# Editing a minibinder against a protein-tyrosine-phosphatase

The starting design is a 64-residue minibinder, two helices joined by a loop, with no reliably predicted placement on its target, a protein-tyrosine-phosphatase from Hyphomicrobiales. All structures and binding effects here are computed predictions, not laboratory measurements.

Target: MTEPKIVAFVCLHGSAKSLIAAEYFSRLAQARGLELSGTTSGPEPDAEVPSNVIEGLLGRGIDARHRVPERVSAPALARAGHIVSFGCDLDGFVGANRAIERWDDCPAVSDDFDIAWTFITGRVGQLFDRLTAEV

Starting binder: QFFSLSPEEILELMEQIFEEFYRYLKENGISPAKNEAFYALAEAQQELYELFGEYGIEQRRRRQ

Co-folded model of the target and the binder:
Amino acid sequence: MTEPKIVAFVCLHGSAKSLIAAEYFSRLAQARGLELSGTTSGPEPDAEVPSNVIEGLLGRGIDARHRVPERVSAPALARAGHIVSFGCDLDGFVGANRAIERWDDCPAVSDDFDIAWTFITGRVGQLFDRLTAEV
Amino acid sequence: QFFSLSPEEILELMEQIFEEFYRYLKENGISPAKNEAFYALAEAQQELYELFGEYGIEQRRRRQ
Repeated sequence: MTEPKIVAFVCLHGSAKSLIAAEYFSRLAQARGLELSGTTSGPEPDAEVPSNVIEGLLGRGIDARHRVPERVSAPALARAGHIVSFGCDLDGFVGANRAIERWDDCPAVSDDFDIAWTFITGRVGQLFDRLTAEV
Repeated sequence: QFFSLSPEEILELMEQIFEEFYRYLKENGISPAKNEAFYALAEAQQELYELFGEYGIEQRRRRQ
């Protein structure tokens, strides 16, 4: 099985859960020199990344001030080797048979950034290990 | 022989130190998010991830 190049992370607004996941996934890939990347999008994107997310990511060494939440697109999801959803509806953006990994139990970032970070990075780490488990 | 860490272990320790320092300042009423120096540190840390990634590529190439 060939290594996927893109993992698409999708949450409702494309500005918190999916952004955290994509940033951490890309950090892991960069640290290993691997051609893997995470993307962020949402069916109802915010105009900007919320300030609590920007501040929380800075506390983890990630500068997100220049990120702009992006609308999910069917062509972009079709190019992704793997799709993770944080509980948003992707009907109309993916084929009926497309496998989607669902992390519907992710805590709200607005309730506690550190709890959400720990949940997301734990799941992303496990996913990264599965996708890179080849010798 | 001195103790040595893998590149991944070094990166994890650097992450922990940055996170503890940021949290300590914030909890003591200093707002790192309003200080450009902390964004510069975040950018420097990102460059170090890229450097360690380049090291891993070079080590794999030498084995081939």

Each step edits the incumbent, the best design so far. Residues belong to the binder unless marked as the target's.

## 1. Position 11

Problem: What does changing leucine 11 to isoleucine do in the first helix?

Solution: The calculation disfavors it, and the starting design stays. Neither version has a dependable placement, so contacts cannot explain why.

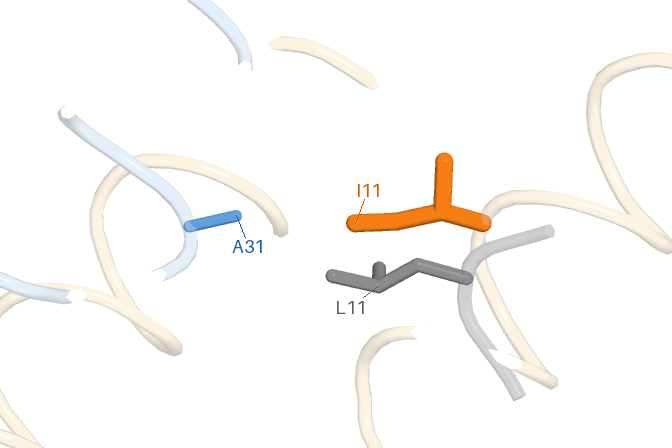
Leucine 11 to isoleucine near target Ala31, with the old side chain gray, the new one orange and target residues blue. Only one of the repeated predictions is pictured each time, with dashes for its possible hydrogen bonds; a bond that most other predictions lack is treated as absent in the text.

## 2. Positions 11, 43 and 60

Problem: What about leucine 11 to proline, glutamate 43 to aspartate and arginine 60 to asparagine?

Solution: Predicted affinity falls, and the edits are dropped. The placement remains uncertain, but all three replacements are poorer helix formers, which may unsettle the fold.

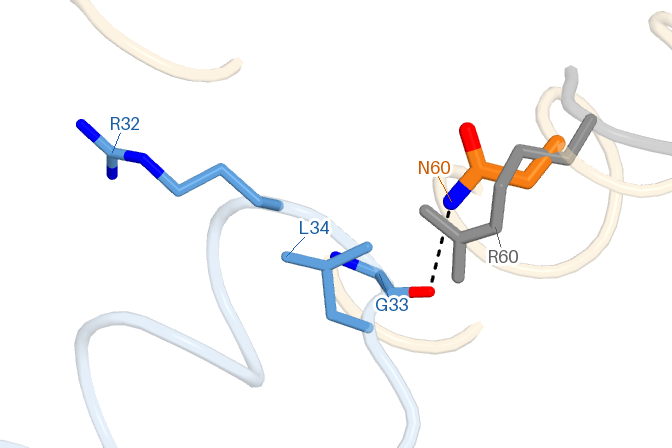
Arginine 60 to asparagine near target Arg32, Gly33 and Leu34, with the old binder overlaid on the new pose.

## 3. Positions 39 and 57

Problem: How do tyrosine 39 to tryptophan and isoleucine 57 to histidine fare in the second helix?

Solution: The predicted effect is roughly neutral. There is still no trustworthy interface to interpret, and the starting design remains the incumbent.

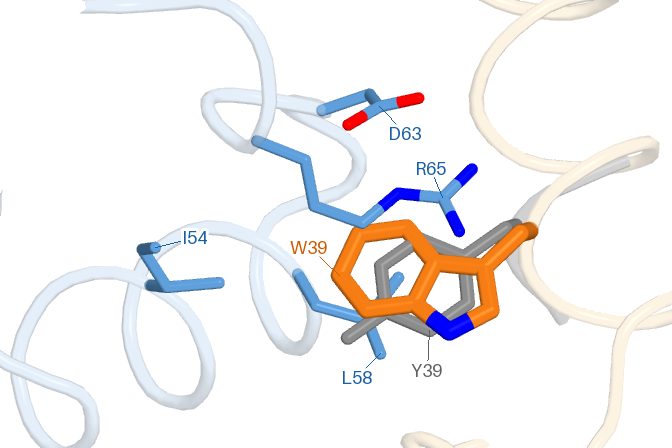
Tyrosine 39 to tryptophan near target Ile54, Leu58, Asp63 and Arg65.

## 4. Positions 11, 38 and 56

Problem: What follows from leucine 11 to isoleucine, phenylalanine 38 to methionine and glycine 56 to glutamate?

Solution: A large predicted gain makes this the incumbent. The binder now has a defined placement, with Ile11 against target Arg27 and Leu28, Met38 against target Leu58, and Glu56 along target Arg32. Flexible methionine plausibly suits the nonpolar leucine, while glutamate complements arginine's charge and supports a helix better than glycine. Ile11 alone is disfavored in step 1, so the gain seems to need at least one of its companions.

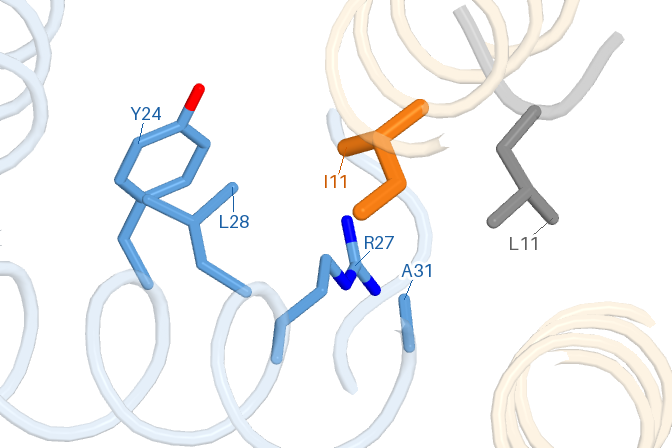
Leucine 11 to isoleucine among target Tyr24, Arg27, Leu28 and Ala31.

## 5. Positions 18, 19 and 42

Problem: What happens with phenylalanine 18 to serine, glutamate 19 to leucine and alanine 42 to valine?

Solution: Predicted affinity rises, and all three are kept. Ser18 gives up the ring's contact with target Arg60 and Gly61, and Leu19 replaces a salt bridge to target Arg60 with packing. Val42 retains target Gly61 and also reaches target Leu58. That added nonpolar contact may help, as may removing a negative charge near target Asp114, but neither is tested alone.

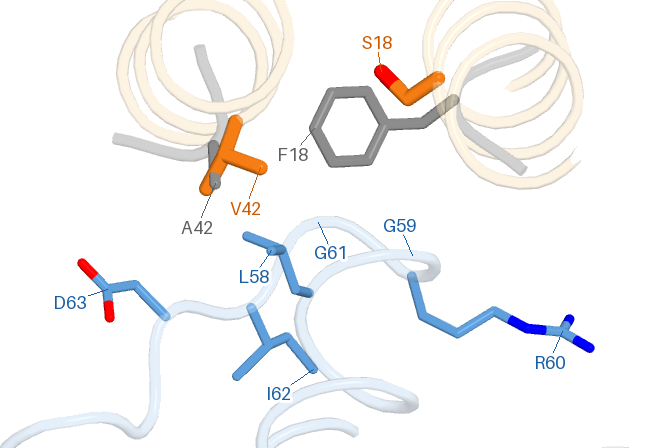
Alanine 42 to valine and phenylalanine 18 to serine beside the target stretch from Leu58 to Asp63.

## 6. Positions 32, 50 and 60

Problem: Where do proline 32 to threonine, glutamate 50 to glutamine and arginine 60 to methionine lead?

Solution: They bring a predicted loss and are discarded. Thr32 gains a hydrogen bond to target Glu55, and position 50 still only grazes target Gln30. Met60, however, cannot reproduce arginine's hydrogen bonds to the backbone of target Arg32 and Gly33, a likely cost.

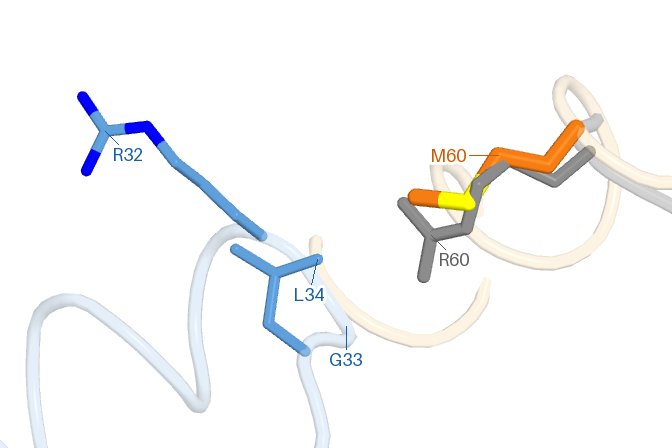
Arginine 60 to methionine beside target Arg32, Gly33 and Leu34.

## 7. Position 33

Problem: In the loop, what does alanine 33 to leucine do?

Solution: The calculation favors it, and it joins the incumbent. Alanine only brushes target Leu58, whereas leucine rests against target Ile54 and Glu55. The longer side chain probably covers nonpolar surface that a methyl group cannot reach.

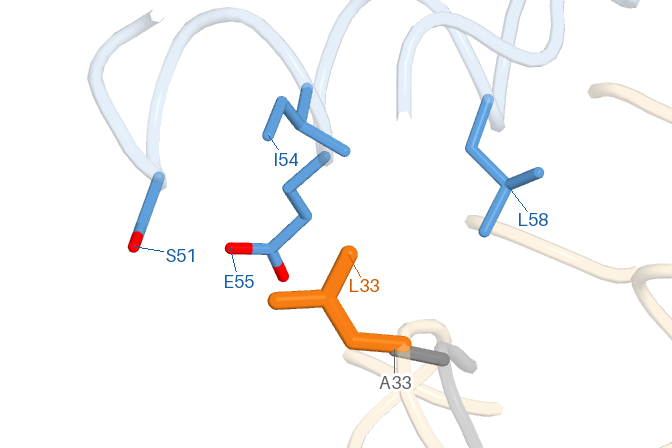
Alanine 33 to leucine near target Ser51, Ile54, Glu55 and Leu58.

## 8. Positions 22, 45 and 50

Problem: How about tyrosine 22 to leucine, glutamine 45 to aspartate and glutamate 50 to aspartate?

Solution: Predicted affinity falls sharply, so the incumbent stands. The variant no longer has a reliable placement. In the incumbent, Tyr22 lies across target Glu55 and Gly59, while the other two residues hardly meet the target. Losing the ring is a plausible cause, though the aspartates could also weaken the second helix.

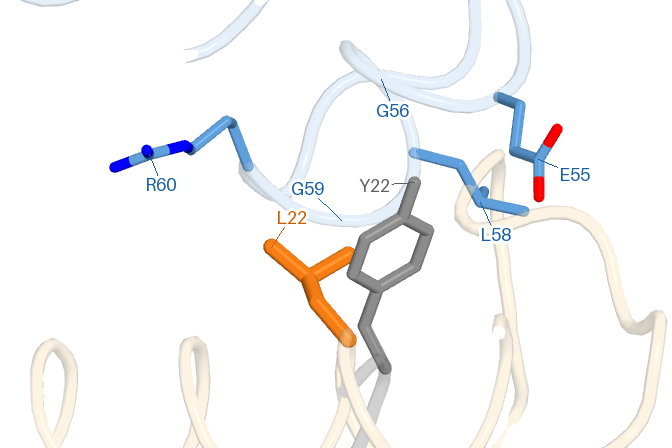
Tyrosine 22 to leucine near target Glu55, Leu58 and Gly59, with the variant overlaid on the earlier pose.

## 9. Positions 19, 33 and 39

Problem: What comes of leucine 19 to methionine, leucine 33 to glutamine and tyrosine 39 to phenylalanine?

Solution: The predicted effect is strongly negative, and none is kept. Met19 still meets target Arg60. Gln33 hydrogen-bonds to target Glu55 but leaves target Ile54, and Phe39, lacking the hydroxyl, loses target Asp63. New hydrogen bonding apparently fails to offset the lost packing.

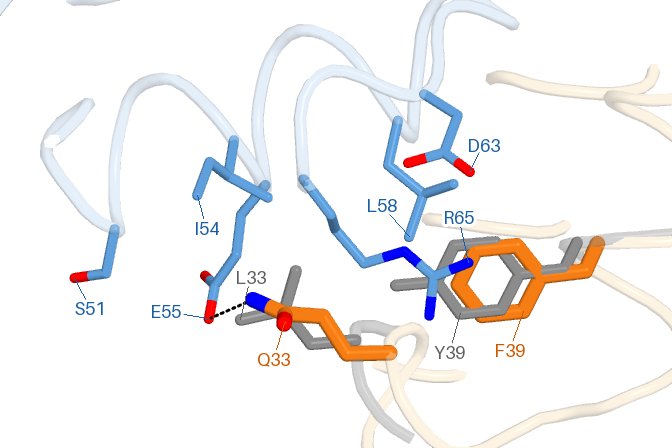
Leucine 33 to glutamine and tyrosine 39 to phenylalanine near target Ile54, Glu55, Leu58, Asp63 and Arg65.

## 10. Positions 39 and 49

Problem: What is the effect of tyrosine 39 to histidine with tyrosine 49 to phenylalanine?

Solution: Predicted affinity decreases, and both tyrosines stay. His39 gains a hydrogen bond to target Arg65 but loses touch with target Asp63. Phe49 forfeits the hydrogen bond to target Arg27 and contact with target Gln30. Either site may need tyrosine's reach and polar tip.

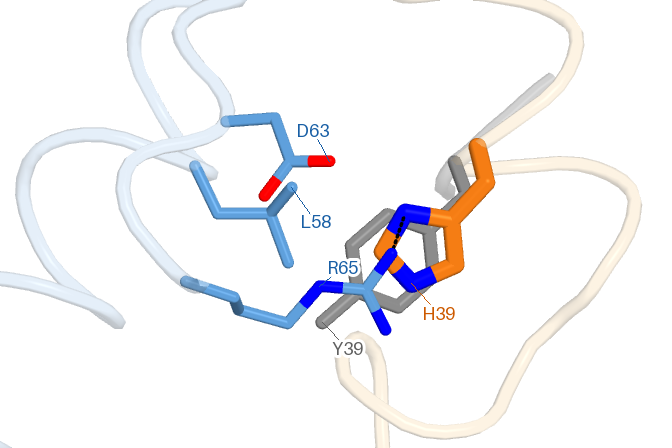
Tyrosine 39 to histidine beside target Leu58, Asp63 and Arg65.

## 11. Positions 14 and 57

Problem: How does the design respond to methionine 14 to alanine and isoleucine 57 to arginine?

Solution: The predicted effect is positive, and both carry forward. Position 14 has no consistent target contact in either form, and Arg57 meets target Gly33 as isoleucine does. Elsewhere, Pro7 regains target Ala31 and Arg32, and Ile11 contacts target Arg27, suggesting an indirect benefit from reseating the first helix.

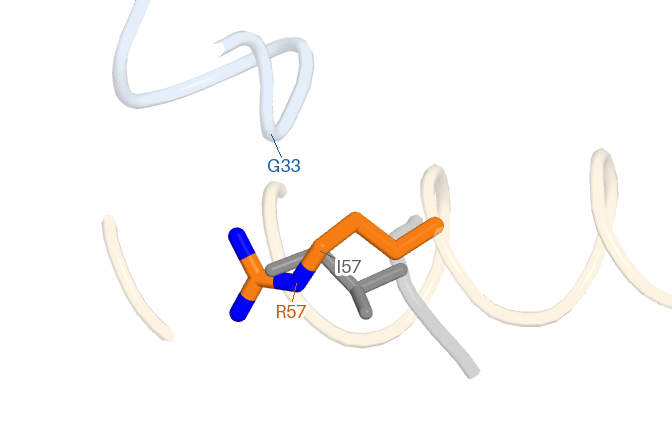
Isoleucine 57 to arginine beside target Gly33.

## 12. Position 52

Problem: What does phenylalanine 52 to valine do in the second helix?

Solution: Predicted affinity increases, giving a new incumbent. Both side chains merely skim target Ala31, and neighboring Gly53 loses a backbone hydrogen bond to that residue. The contacts do not explain this gain.

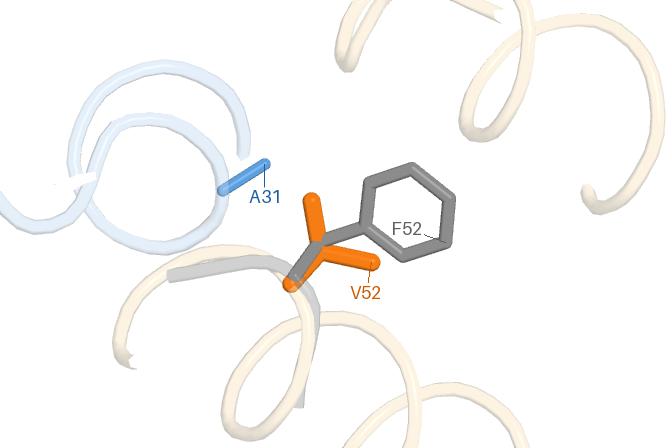
Phenylalanine 52 to valine near target Ala31.

## 13. Positions 19, 38 and 46

Problem: What results from leucine 19 to phenylalanine, methionine 38 to leucine and glutamine 46 to leucine?

Solution: The calculation disfavors the set, leaving the incumbent unchanged. Phe19 keeps the backbone hydrogen bond to target Gly59 and adds contact with target Arg60, while Leu38 still meets target Leu58. Leu46 cannot make glutamine's hydrogen bond to target Gln30, which is one possible cause.

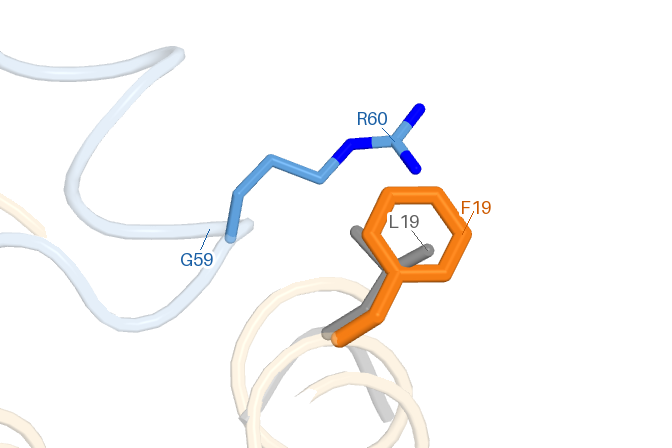
Leucine 19 to phenylalanine beside target Gly59 and Arg60.

## 14. Positions 22, 33 and 42

Problem: How do tyrosine 22 to asparagine, leucine 33 to phenylalanine and valine 42 to tyrosine fare?

Solution: A large predicted loss rules them out. Phe33 reaches target Ile54 and Tyr42 spreads onto target Ile62 and Asp63, but Asn22 loses target Leu58. Farther away, the salt bridge from Glu56 to target Arg32 breaks. The new rings may displace the binder, or the loss of Tyr22 may dominate, as is also possible in step 8.

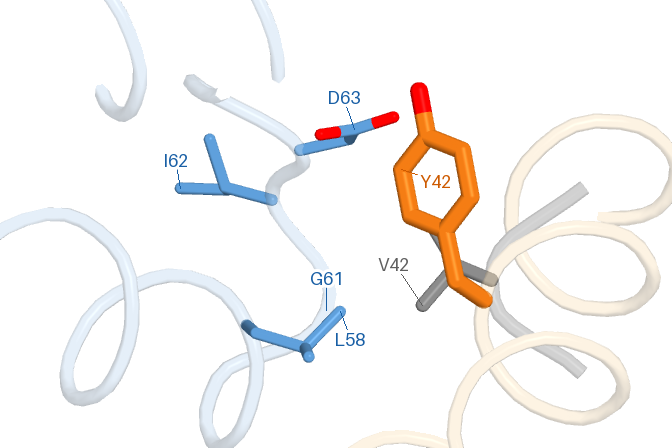
Valine 42 to tyrosine near target Leu58, Gly61, Ile62 and Asp63.

## 15. Position 53

Problem: What happens on changing glycine 53 to arginine in the second helix?

Solution: The calculation strongly disfavors it, and glycine stays. Gly53 sits just off the target stretch from Gln30 to Gly33. Arginine leans on target Gln30, but Pro7, Ile11 and Tyr22 all lose contacts. The chains probably approach too closely here to fit a long side chain without shifting.

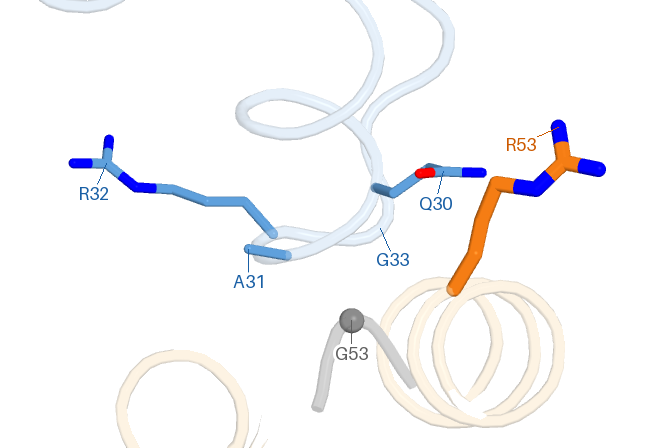
Glycine 53 to arginine beside target Gln30, Ala31, Arg32 and Gly33.

## 16. Position 15

Problem: In the first helix, what does glutamate 15 to arginine do?

Solution: Predicted affinity decreases steeply, and the edit is dropped. Glu15 forms a salt bridge with target Arg27. Arginine gives that up and lies against target Trp117 and Arg60, so the charge reversal likely trades attraction for repulsion.

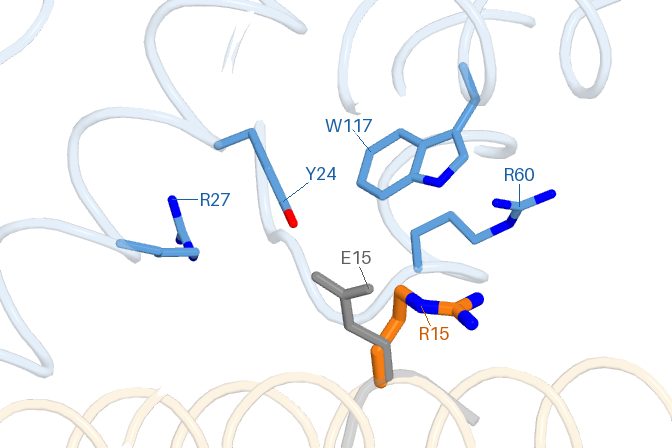
Glutamate 15 to arginine among target Tyr24, Arg27, Arg60 and Trp117.

## What this target wants

The best design is the incumbent from step 12, a large predicted gain over the start with a confidently modelled interface. It combines the edits of steps 4, 5, 7, 11 and 12.

Final binder: QFFSLSPEEIIELAEQISLEFYRYLKENGISPLKNEAMYALVEAQQELYELVGEYEREQRRRRQ

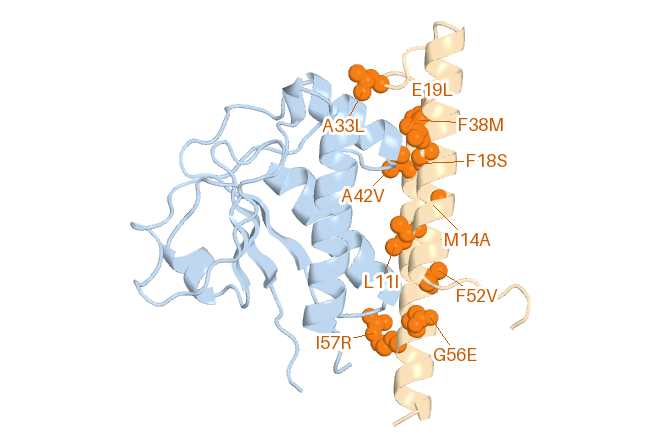
The final complex, with the target pale blue, the binder pale orange and side chains that differ from the start as orange spheres.

The predictions favor nonpolar and aromatic cover over the target region from Ile54 to Arg65. Tyr22, Met38 and Tyr39 surround target Leu58, Leu33 lies along target Glu55, and compact Val42 sits over target Gly61.

Along the target stretch from Arg27 to Leu34, they favor mixed chemistry. Pro7, Ile11 and Tyr49 supply packing, while acidic Glu15 pairs with target Arg27, and Glu8 and Glu56 pair with target Arg32. Gln46 hydrogen-bonds to target Gln30, and the binder's Arg57 and Arg60 donate hydrogen bonds to the target backbone around Gly33.

The clearest things to avoid, each predicted from a single arginine edit, are positive charge at binder position 15 and bulk at 53. Combined edits argue more tentatively against replacing the tyrosines at 22, 39 and 49, making position 33 polar, or removing the hydrogen-bonding groups at 46 and 60.